Scientist: The target is a flavodoxin from Bacillota: MKLICYYSYTGNTRALAYKIKEKYGYDICEIKPATPYSDDYDKVVNDAQEEVNMNYQPEIQDLGVNIYDYDTIILMTPVWWYTVASPVNTFLHKYDLKGKTIIPVATNGGWLGHTFEDIERISGANVKEVLSLKYNQDVLTEEDKFNDFLERIDD

The starting nanobody, numbered sequentially along its chain, is: EVQLVESGGGLVQPGGSLRLSCTASGMTFDFLLAGWYRQAPGNQRELAATIDYRGSTNYADSVKGRFTISRDKNTVYLQMNSLKPEDTAVYYCHLRVEPLGSSTPDYWGQGTQVTVSS

A model of the two together, with the target as the first chain:
């Protein structure tokens, strides 16, 4: 059983998460920080850098699902300063994900840094089918790559 | 706000050397791509040197063999040797970064003047 689990700041990652849900009807949950990030993008650029450098784990809201009912997690995050977004860092540390399969999807502007390595290291899960999707602001530049992924994830 | 600060410019005689430095205020100095560009009066800004996150470098033909771009943890450098009057320009530090996963924005410094004059 697959769960889509995502964090999104600008909406890019959310849009992709809901396209997967629309195609396959998987359960979906949002990783929500208890304290929302500012709407001031430049402020969040700086705050995210500090958080990433500190390995900060912001408090997140209840997922609204029992994560342990799922054997496969489609984990979707934007890249923040060369790794997962900080709310996703909290998610990875909060739950025991060993023995699960993670299919990570990272939205990025052109560089992943060590994002997939960090997901594997922190979760201890079986990381498979990693997907990098490059954006230019709110425009996905790799739609064919996403469509190919959509055709293969349910087999 | 990310701001780049150049230093090390100045007046030097032909054949001399200068070392430019660029640091970023308000953030850890990580980048996808860093570079030095230069602009002489009446000209467009042109590339001098780049270094990417893997350490791969690229140079304009006009500076190849004389200029060396390098980095450490907090600073990007341009070592300029065998300077010529035609190297006289304002030199700008450039960074491209990956902050929040939707773009790779460019940041520019204010520039530092290099004058090569006998």
């Amino acid at each position: 059983m697959k769960l889509i689990c995502y964090y999104s700041y600008t909406g890019n990652t959310r849009a992709l998460a809901y396209k997967i849900k629309e195609k396959y009807g998987y359960d979906i949950c949002e990783i929500k920080p208890a304290t929302p990030y500012s709407d001031d993008y430049d402020k969040v650029v700086n705050d995210a850098q500090e958080e990433v450098n500190m390995n900060y784990q912001p408090e997140i809201q209840d997922l609204g699902v029992n994560i342990y009912d799922y054997d496969t997690i489609i984990l979707m995050t934007p890249v923040w300063w060369y790794t997962v977004a900080s709310p996703v860092n909290t998610f990875l540390h909060k739950y025991d994900l060993k023995g699960k399969t993670i299919i990570p999807v990272a939205t990025n502007g052109g560089w992943l840094g060590h994002t997939f390595e960090d997901i594997e290291r922190i979760s201890g899960a079986n990381v498979k089918e990693v997907l990098s999707l490059k954006y230019n602001q709110d425009v996905l530049t790799e739609e064919d790559k996403f469509n190919d992924f959509l055709e293969r994830i349910d087999d | 706000e990310v701001q780049l600060v150049e230093s090390g410019g100045g007046l030097v005689q032909p054949g001399g050397s200068l070392r430019l430095s660029c640091t970023a205020s308000g953030m850890t100095f990580d980048f996808l791509l860093a570079g030095w560009y230069r602009q002489a009066p009446g000209n467009q800004r042109e590339l001098a040197a780049t270094i990417d996150y893997r350490g791969s470098t690229n140079y304009a033909d006009s500076v190849k063999g004389r200029f060396t771009i390098s980095r450490d943890k907090n600073t990007v450098y341009l070592q300029m040797n065998s300077l010529k009057p035609e190297d006289t320009a304002v030199y700008y530090c450039h960074l491209r970064v990956e902050p929040l996963g939707s773009s790779t924005p460019d940041y520019w410094g204010q520039g530092t003047q290099v004058t090569v004059s006998s």

Colleague: All structures and binding outcomes here are computed predictions, not measurements.

Scientist: Would a binder with Y53N and G101S be preferred over the start?

Colleague: No, the start is predicted to bind far better. Its Y53, in CDR2, rests against target W111, while G101, in CDR3, forms backbone hydrogen bonds with target V79 and N108. The variant has no reliable placement, so lost ring packing and crowding by serine are only possibilities.

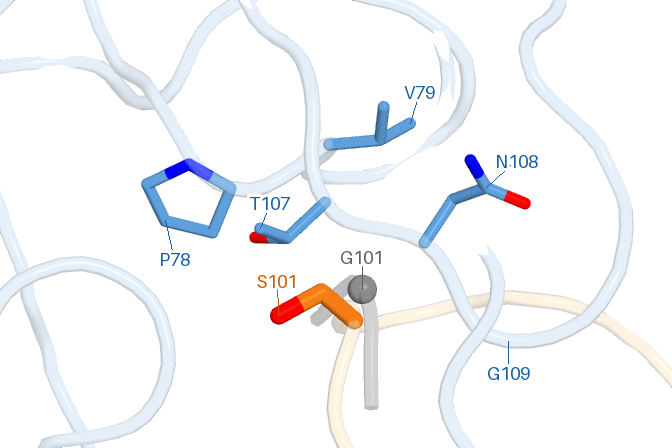
G101S near target V79 and N108, with the old side chain gray, the new one orange and target residues blue. Throughout, dashed lines are the polar contacts of just the one model drawn; the description keeps to bonds found in a majority of the models.

Scientist: Do L32V, E98A and S103L impair binding?

Colleague: Yes, predicted binding is impaired, and the pose becomes uncertain. Binder E98 hydrogen-bonds to the backbone of target G109, G110 and W111, which alanine's side chain cannot do. But binder L32 touches W111 and S103 grazes target Y41, so any of the swaps could contribute.

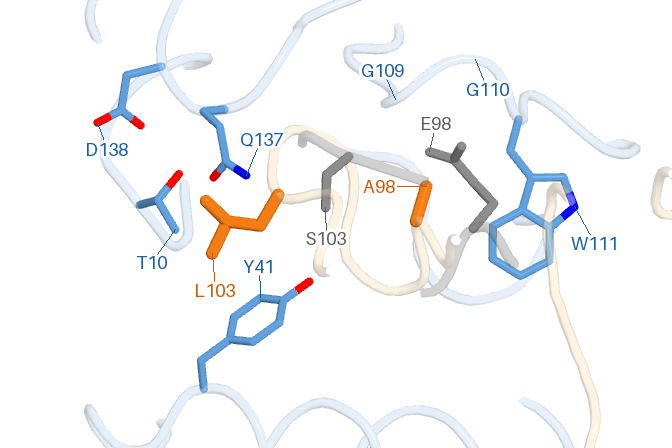
E98A and S103L near target Y41, G109 and W111.

Scientist: Would E98S, S102Q and P105R, all in CDR3, mature affinity?

Colleague: Yes, predicted affinity rises, and this becomes the working design. S98 keeps only part of glutamate's network, at target Y82 and G109. Q102 trades a hydrogen bond to target Y41 for one to T10. Where proline made no lasting contact, R105 forms a salt bridge with target D42 and leans on V45. The swaps share the credit.

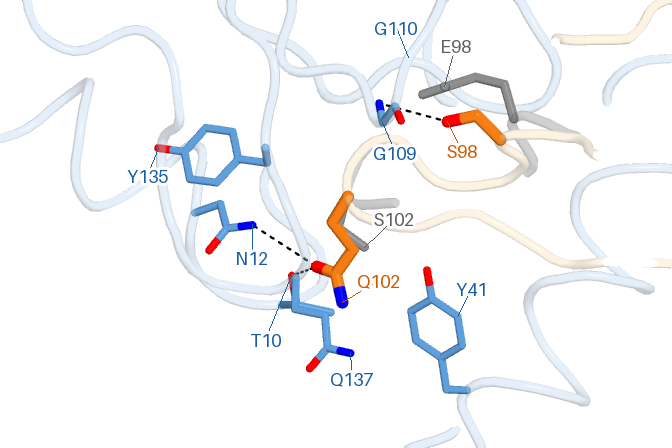
E98S and S102Q near target T10, Y41, G109 and Q137.

Scientist: Gain, loss or no change from F31Y and V97I?

Colleague: A predicted loss. Binder position 31 stays peripheral, while I97 reaches target W111 as well as W81. Binder Y53 loses W111 and S98 loses its bond to target Y82, so the added bulk may displace useful contacts.

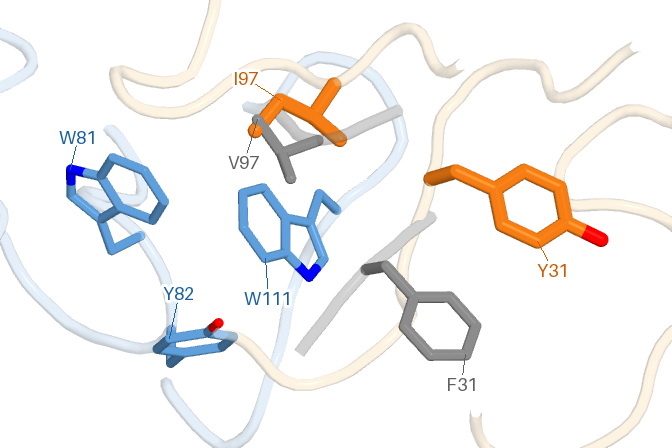
V97I and F31Y near target W81, Y82 and W111.

Scientist: How would you label L32D with R96K: gain, loss or neutral?

Colleague: A large predicted gain, and both join the working design. In CDR1, L32 simply lay against target G110. D32 keeps that contact, adds W111, and hydrogen-bonds to target Y82 and the W111 backbone. K96 only brushes Y82, where arginine had no stable contact. Aspartate satisfying polar groups seems the likelier cause, though it isn't isolated.

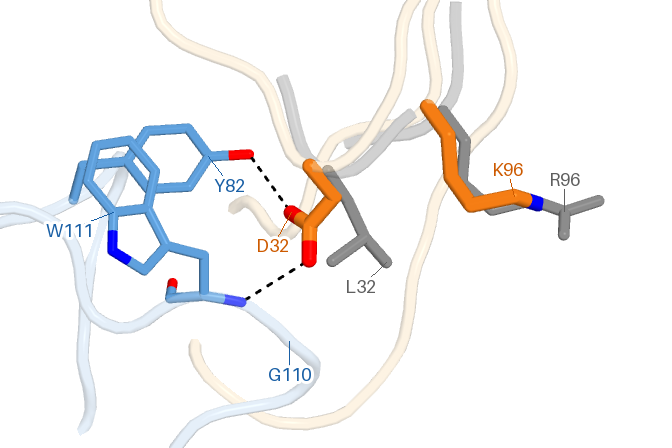
L32D and R96K near target Y82, G110 and W111.

Scientist: Would D30T, F31I and Y107F be preferred over that design?

Colleague: No, the working design is predicted to bind far better. Binder D30 sits against target Y82 and W111, while F31 and Y107 only skim the surface. The variant has no dependable pose to explain the drop.

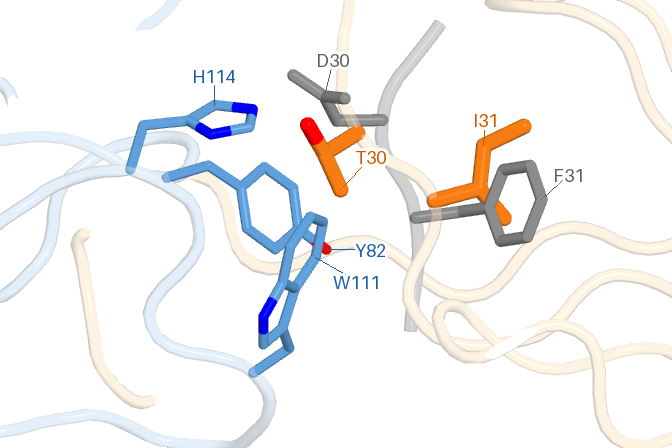
D30T and F31I, laid onto the earlier design's pose, near target Y82, W111 and H114.

Scientist: Does the step with T28K, Y53K and S103V impair binding?

Colleague: Yes, severely, in the prediction. K28 reaches target N53, K53 still meets W111, and V103 presses more closely on Y41 and Q137. However, binder D32 loses its backbone bond to target Y82 and R105 leaves V45, which may outweigh the new packing.

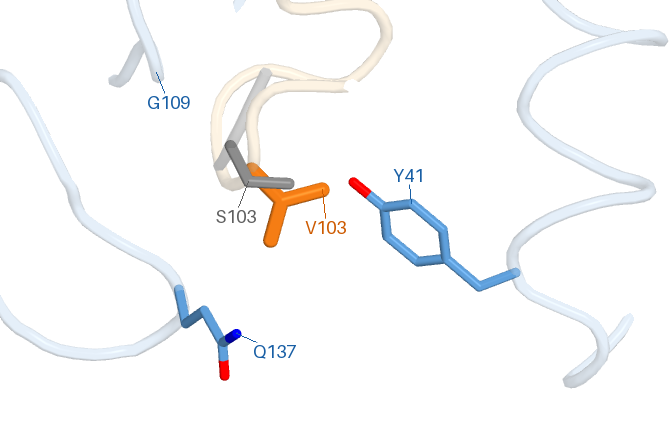
S103V near target Y41, G109 and Q137.

Scientist: Would Y53K with L100Y count as affinity-maturing?

Colleague: No, predicted affinity erodes sharply, with no trustworthy pose. Binder L100 fills a hydrophobic pocket of target Y9, Y41, V44, V45 and W80. Tyrosine may be too large for it, though the binder also gives up the Y53 ring against target W111.

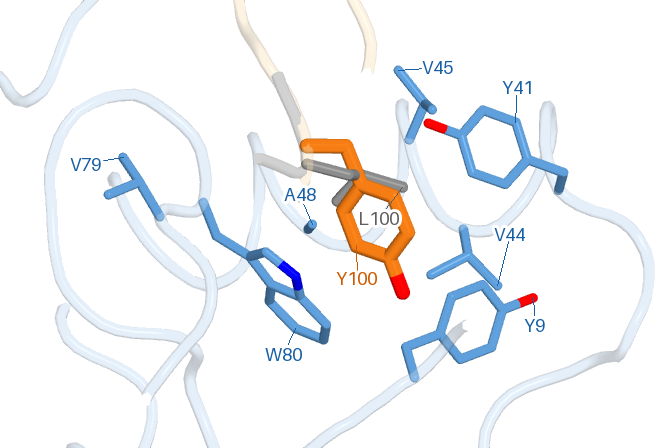
L100Y among target Y9, Y41, V44, V45 and W80.

Scientist: Is R54E alone a gain, a loss or no change?

Colleague: A predicted gain, so it is carried forward. Neither residue at this CDR2 position contacts the target consistently, so contacts don't explain it.

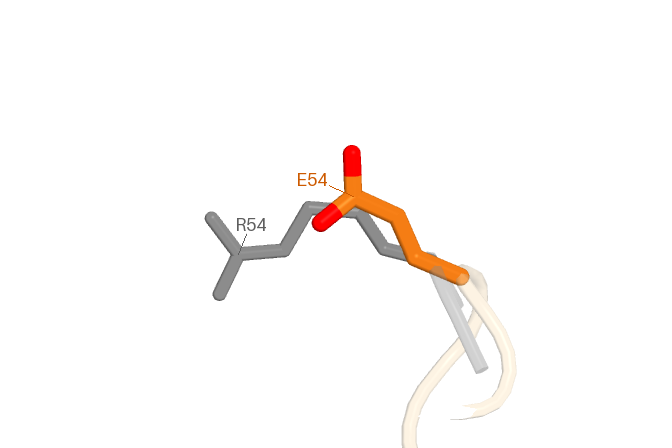
R54E, with no target residue close enough to draw.

Scientist: Which label fits P99Y: gain, loss or neutral?

Colleague: A large predicted loss. Tyrosine keeps proline's contacts with target V45 and W81, including the backbone bond. Yet binder S98 loses its bond to target G110, and R105 slips off V45. Proline's rigidity probably helps shape CDR3.

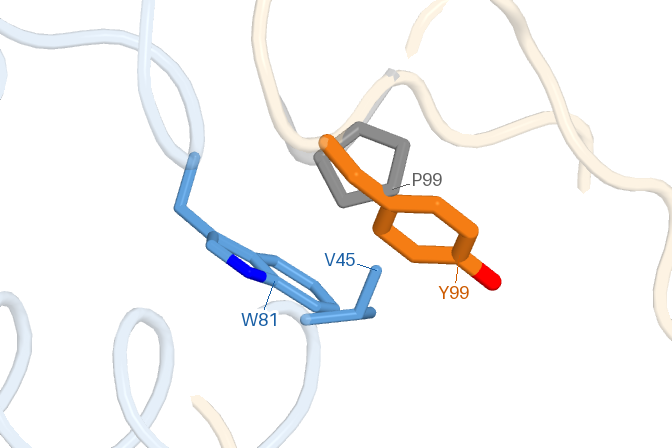
P99Y beside target V45 and W81.

Scientist: Would S103Q with T104D be preferred for engaging the target?

Colleague: No, the working design is expected to bind better. Q103 settles against target Y41 and Q137, and D104, like threonine, only grazes G109. Meanwhile, hydrogen bonds from binder S98 to target G110 and from G101 to N108 disappear, suggesting a less well seated loop.

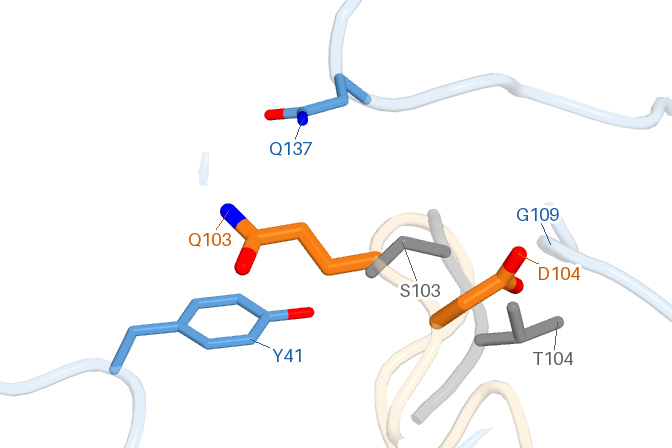
S103Q and T104D near target Y41, G109 and Q137.

Scientist: Do G26D, Y53D and G101I weaken binding?

Colleague: Yes, modelled binding is far weaker. D26 loses glycine's backbone bond to target N53, although D53 adds a hydrogen bond to target W111. I101 finds packing against target T107, N108 and Y135 but forfeits backbone pairing with V79, N108 and G109. That close approach may require glycine.

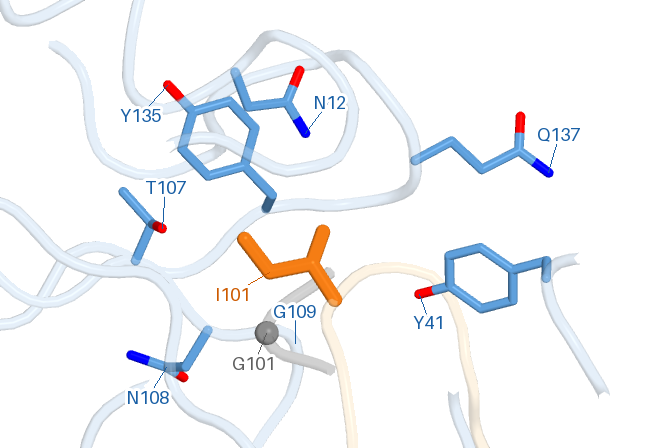
G101I near target Y41, T107, N108 and Y135.

Scientist: Would Q102L and R105S mature affinity?

Colleague: No, they erode predicted affinity. L102 still touches target T10 and Y41 but cannot make glutamine's hydrogen bond to T10. S105 loses both the salt bridge to target D42 and the V45 contact. Either loss could matter.

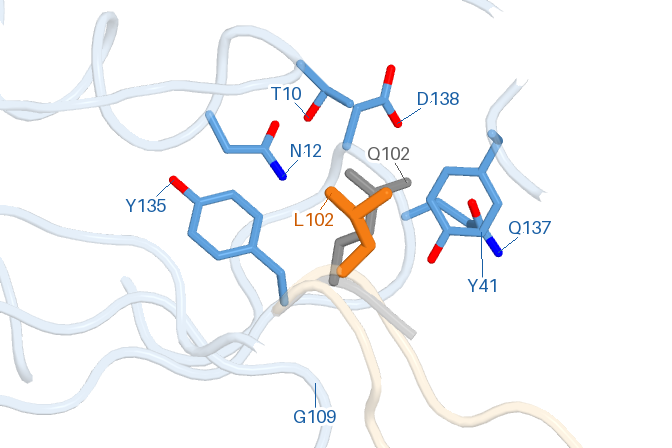
Q102L near target T10, Y41 and Q137.

Scientist: Gain, loss or no change from F31R?

Colleague: A large computed loss, although both side chains hardly reach the target. Binder D30 comes away from target Y82 and W111, and D32 loses its backbone bond to Y82. F31 may therefore support CDR1 so that its neighbours can engage.

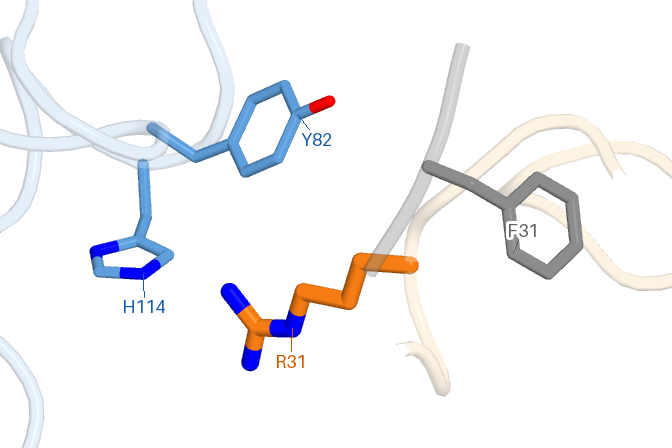
F31R near target Y82 and H114.

Scientist: Would you call D30A a gain, a loss or neutral?

Colleague: Neutral, as predicted, and the working design keeps D30. Alanine holds on to target Y82 while losing W111, so the carboxylate seems dispensable.

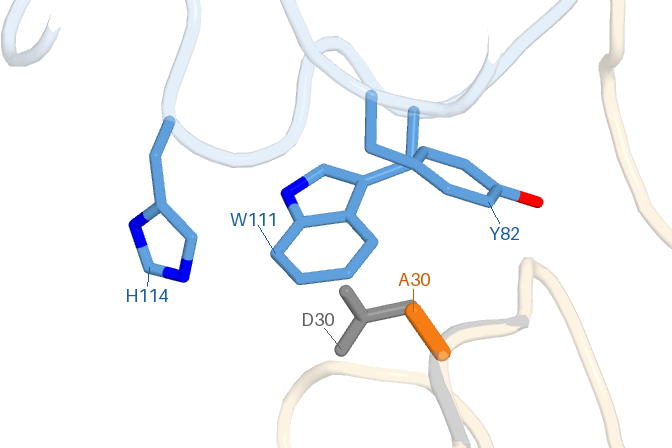
D30A near target Y82, W111 and H114.

Scientist: Would D32F, Q102S and S103D be preferred over the working design?

Colleague: No, predicted binding is far worse. F32 still lies against target G110 and W111 but loses aspartate's hydrogen bonds. S102 gives up target T10, and both it and D103 hydrogen-bond to Y41. Those new bonds apparently fail to compensate.

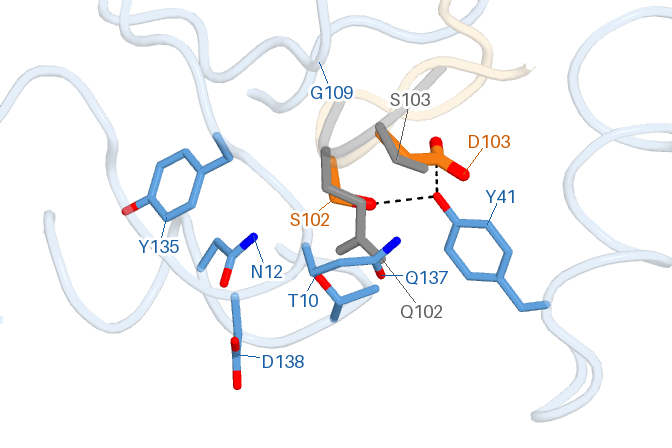
Q102S and S103D near target T10, Y41 and Q137.

Scientist: Does the step with Y53F, S98H and L100A impair binding?

Colleague: Yes, heavily, by prediction. F53 retains contact with target W111, and H98 lies against G109 and G110, its hydrogen bond shifting from G110 to G109. A100 reaches only Y41 in the target's pocket. Leaving that pocket mostly empty is a plausible cause, though not an isolated one.

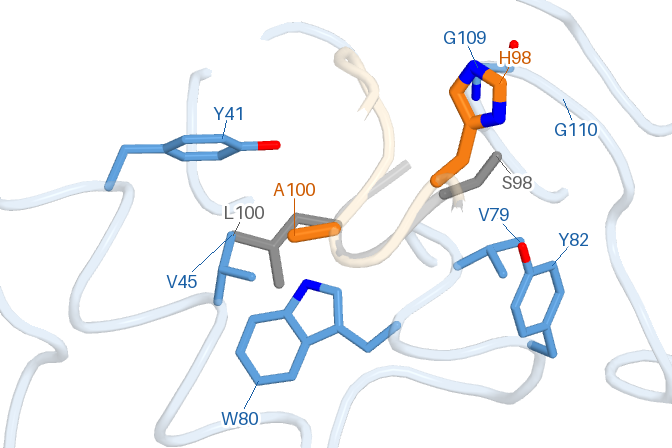
L100A and S98H near target Y41, W80, Y82 and G109.

Scientist: Would S98P be an affinity-maturing swap?

Colleague: No, predicted affinity falls steeply, and no convincing pose emerges. Binder S98 hydrogen-bonds to target Y82 and G110. Proline lacks both the hydroxyl and the backbone NH, and may also distort the loop.

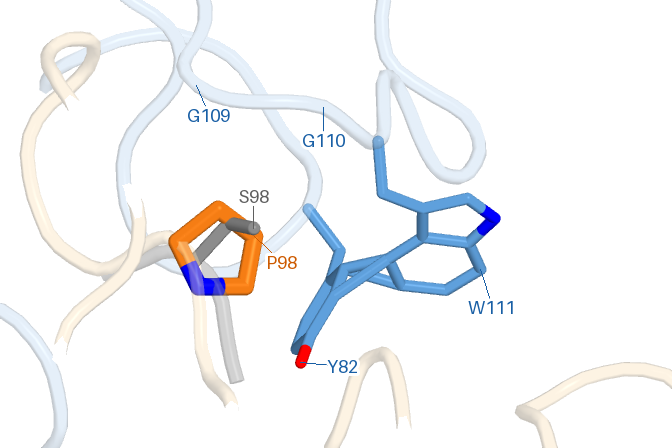
S98P near target Y82, G109, G110 and W111.

Scientist: Which design is best overall?

Colleague: The one carrying L32D, R54E, R96K, E98S, S102Q and P105R, predicted to bind far better than the start: EVQLVESGGGLVQPGGSLRLSCTASGMTFDFDLAGWYRQAPGNQRELAATIDYEGSTNYADSVKGRFTISRDKNTVYLQMNSLKPEDTAVYYCHLKVSPLGQSTRDYWGQGTQVTVSS

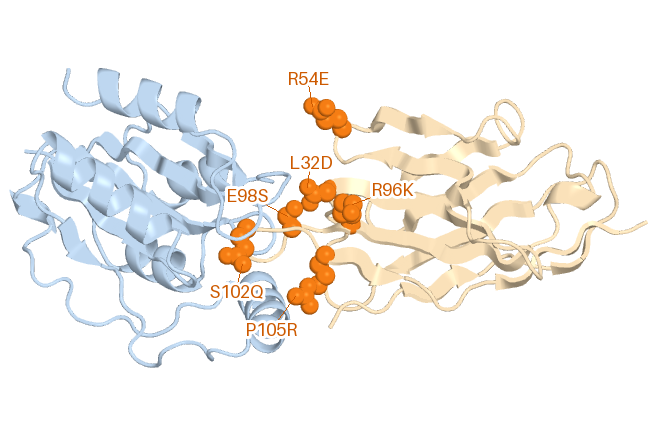
The final complex, with the target pale blue, the binder pale orange and side chains that differ from the start as orange spheres.

Scientist: What does this target want from a binder?

Colleague: The predictions favor a closely fitted CDR3: P99 against target W81, a medium-sized hydrophobic L100 in the pocket, and G101 pairing with the target backbone. Around that core they favor a small polar S98, Q102 bonding to target T10, and a positive R105 facing D42, though those swaps arrived together.

Elsewhere, they favor binder D32 hydrogen-bonding to target Y82 and W111, F31 as likely support, an aromatic Y53 against W111, and E54 for unclear reasons. Binder position 30 tolerates alanine.

They argue against tyrosine at binder position 99, proline at 98 and arginine at 31. Combined swaps also caution against resizing L100, replacing G101 or enlarging S103. Extra packing repeatedly fails to help when existing backbone hydrogen bonds are lost.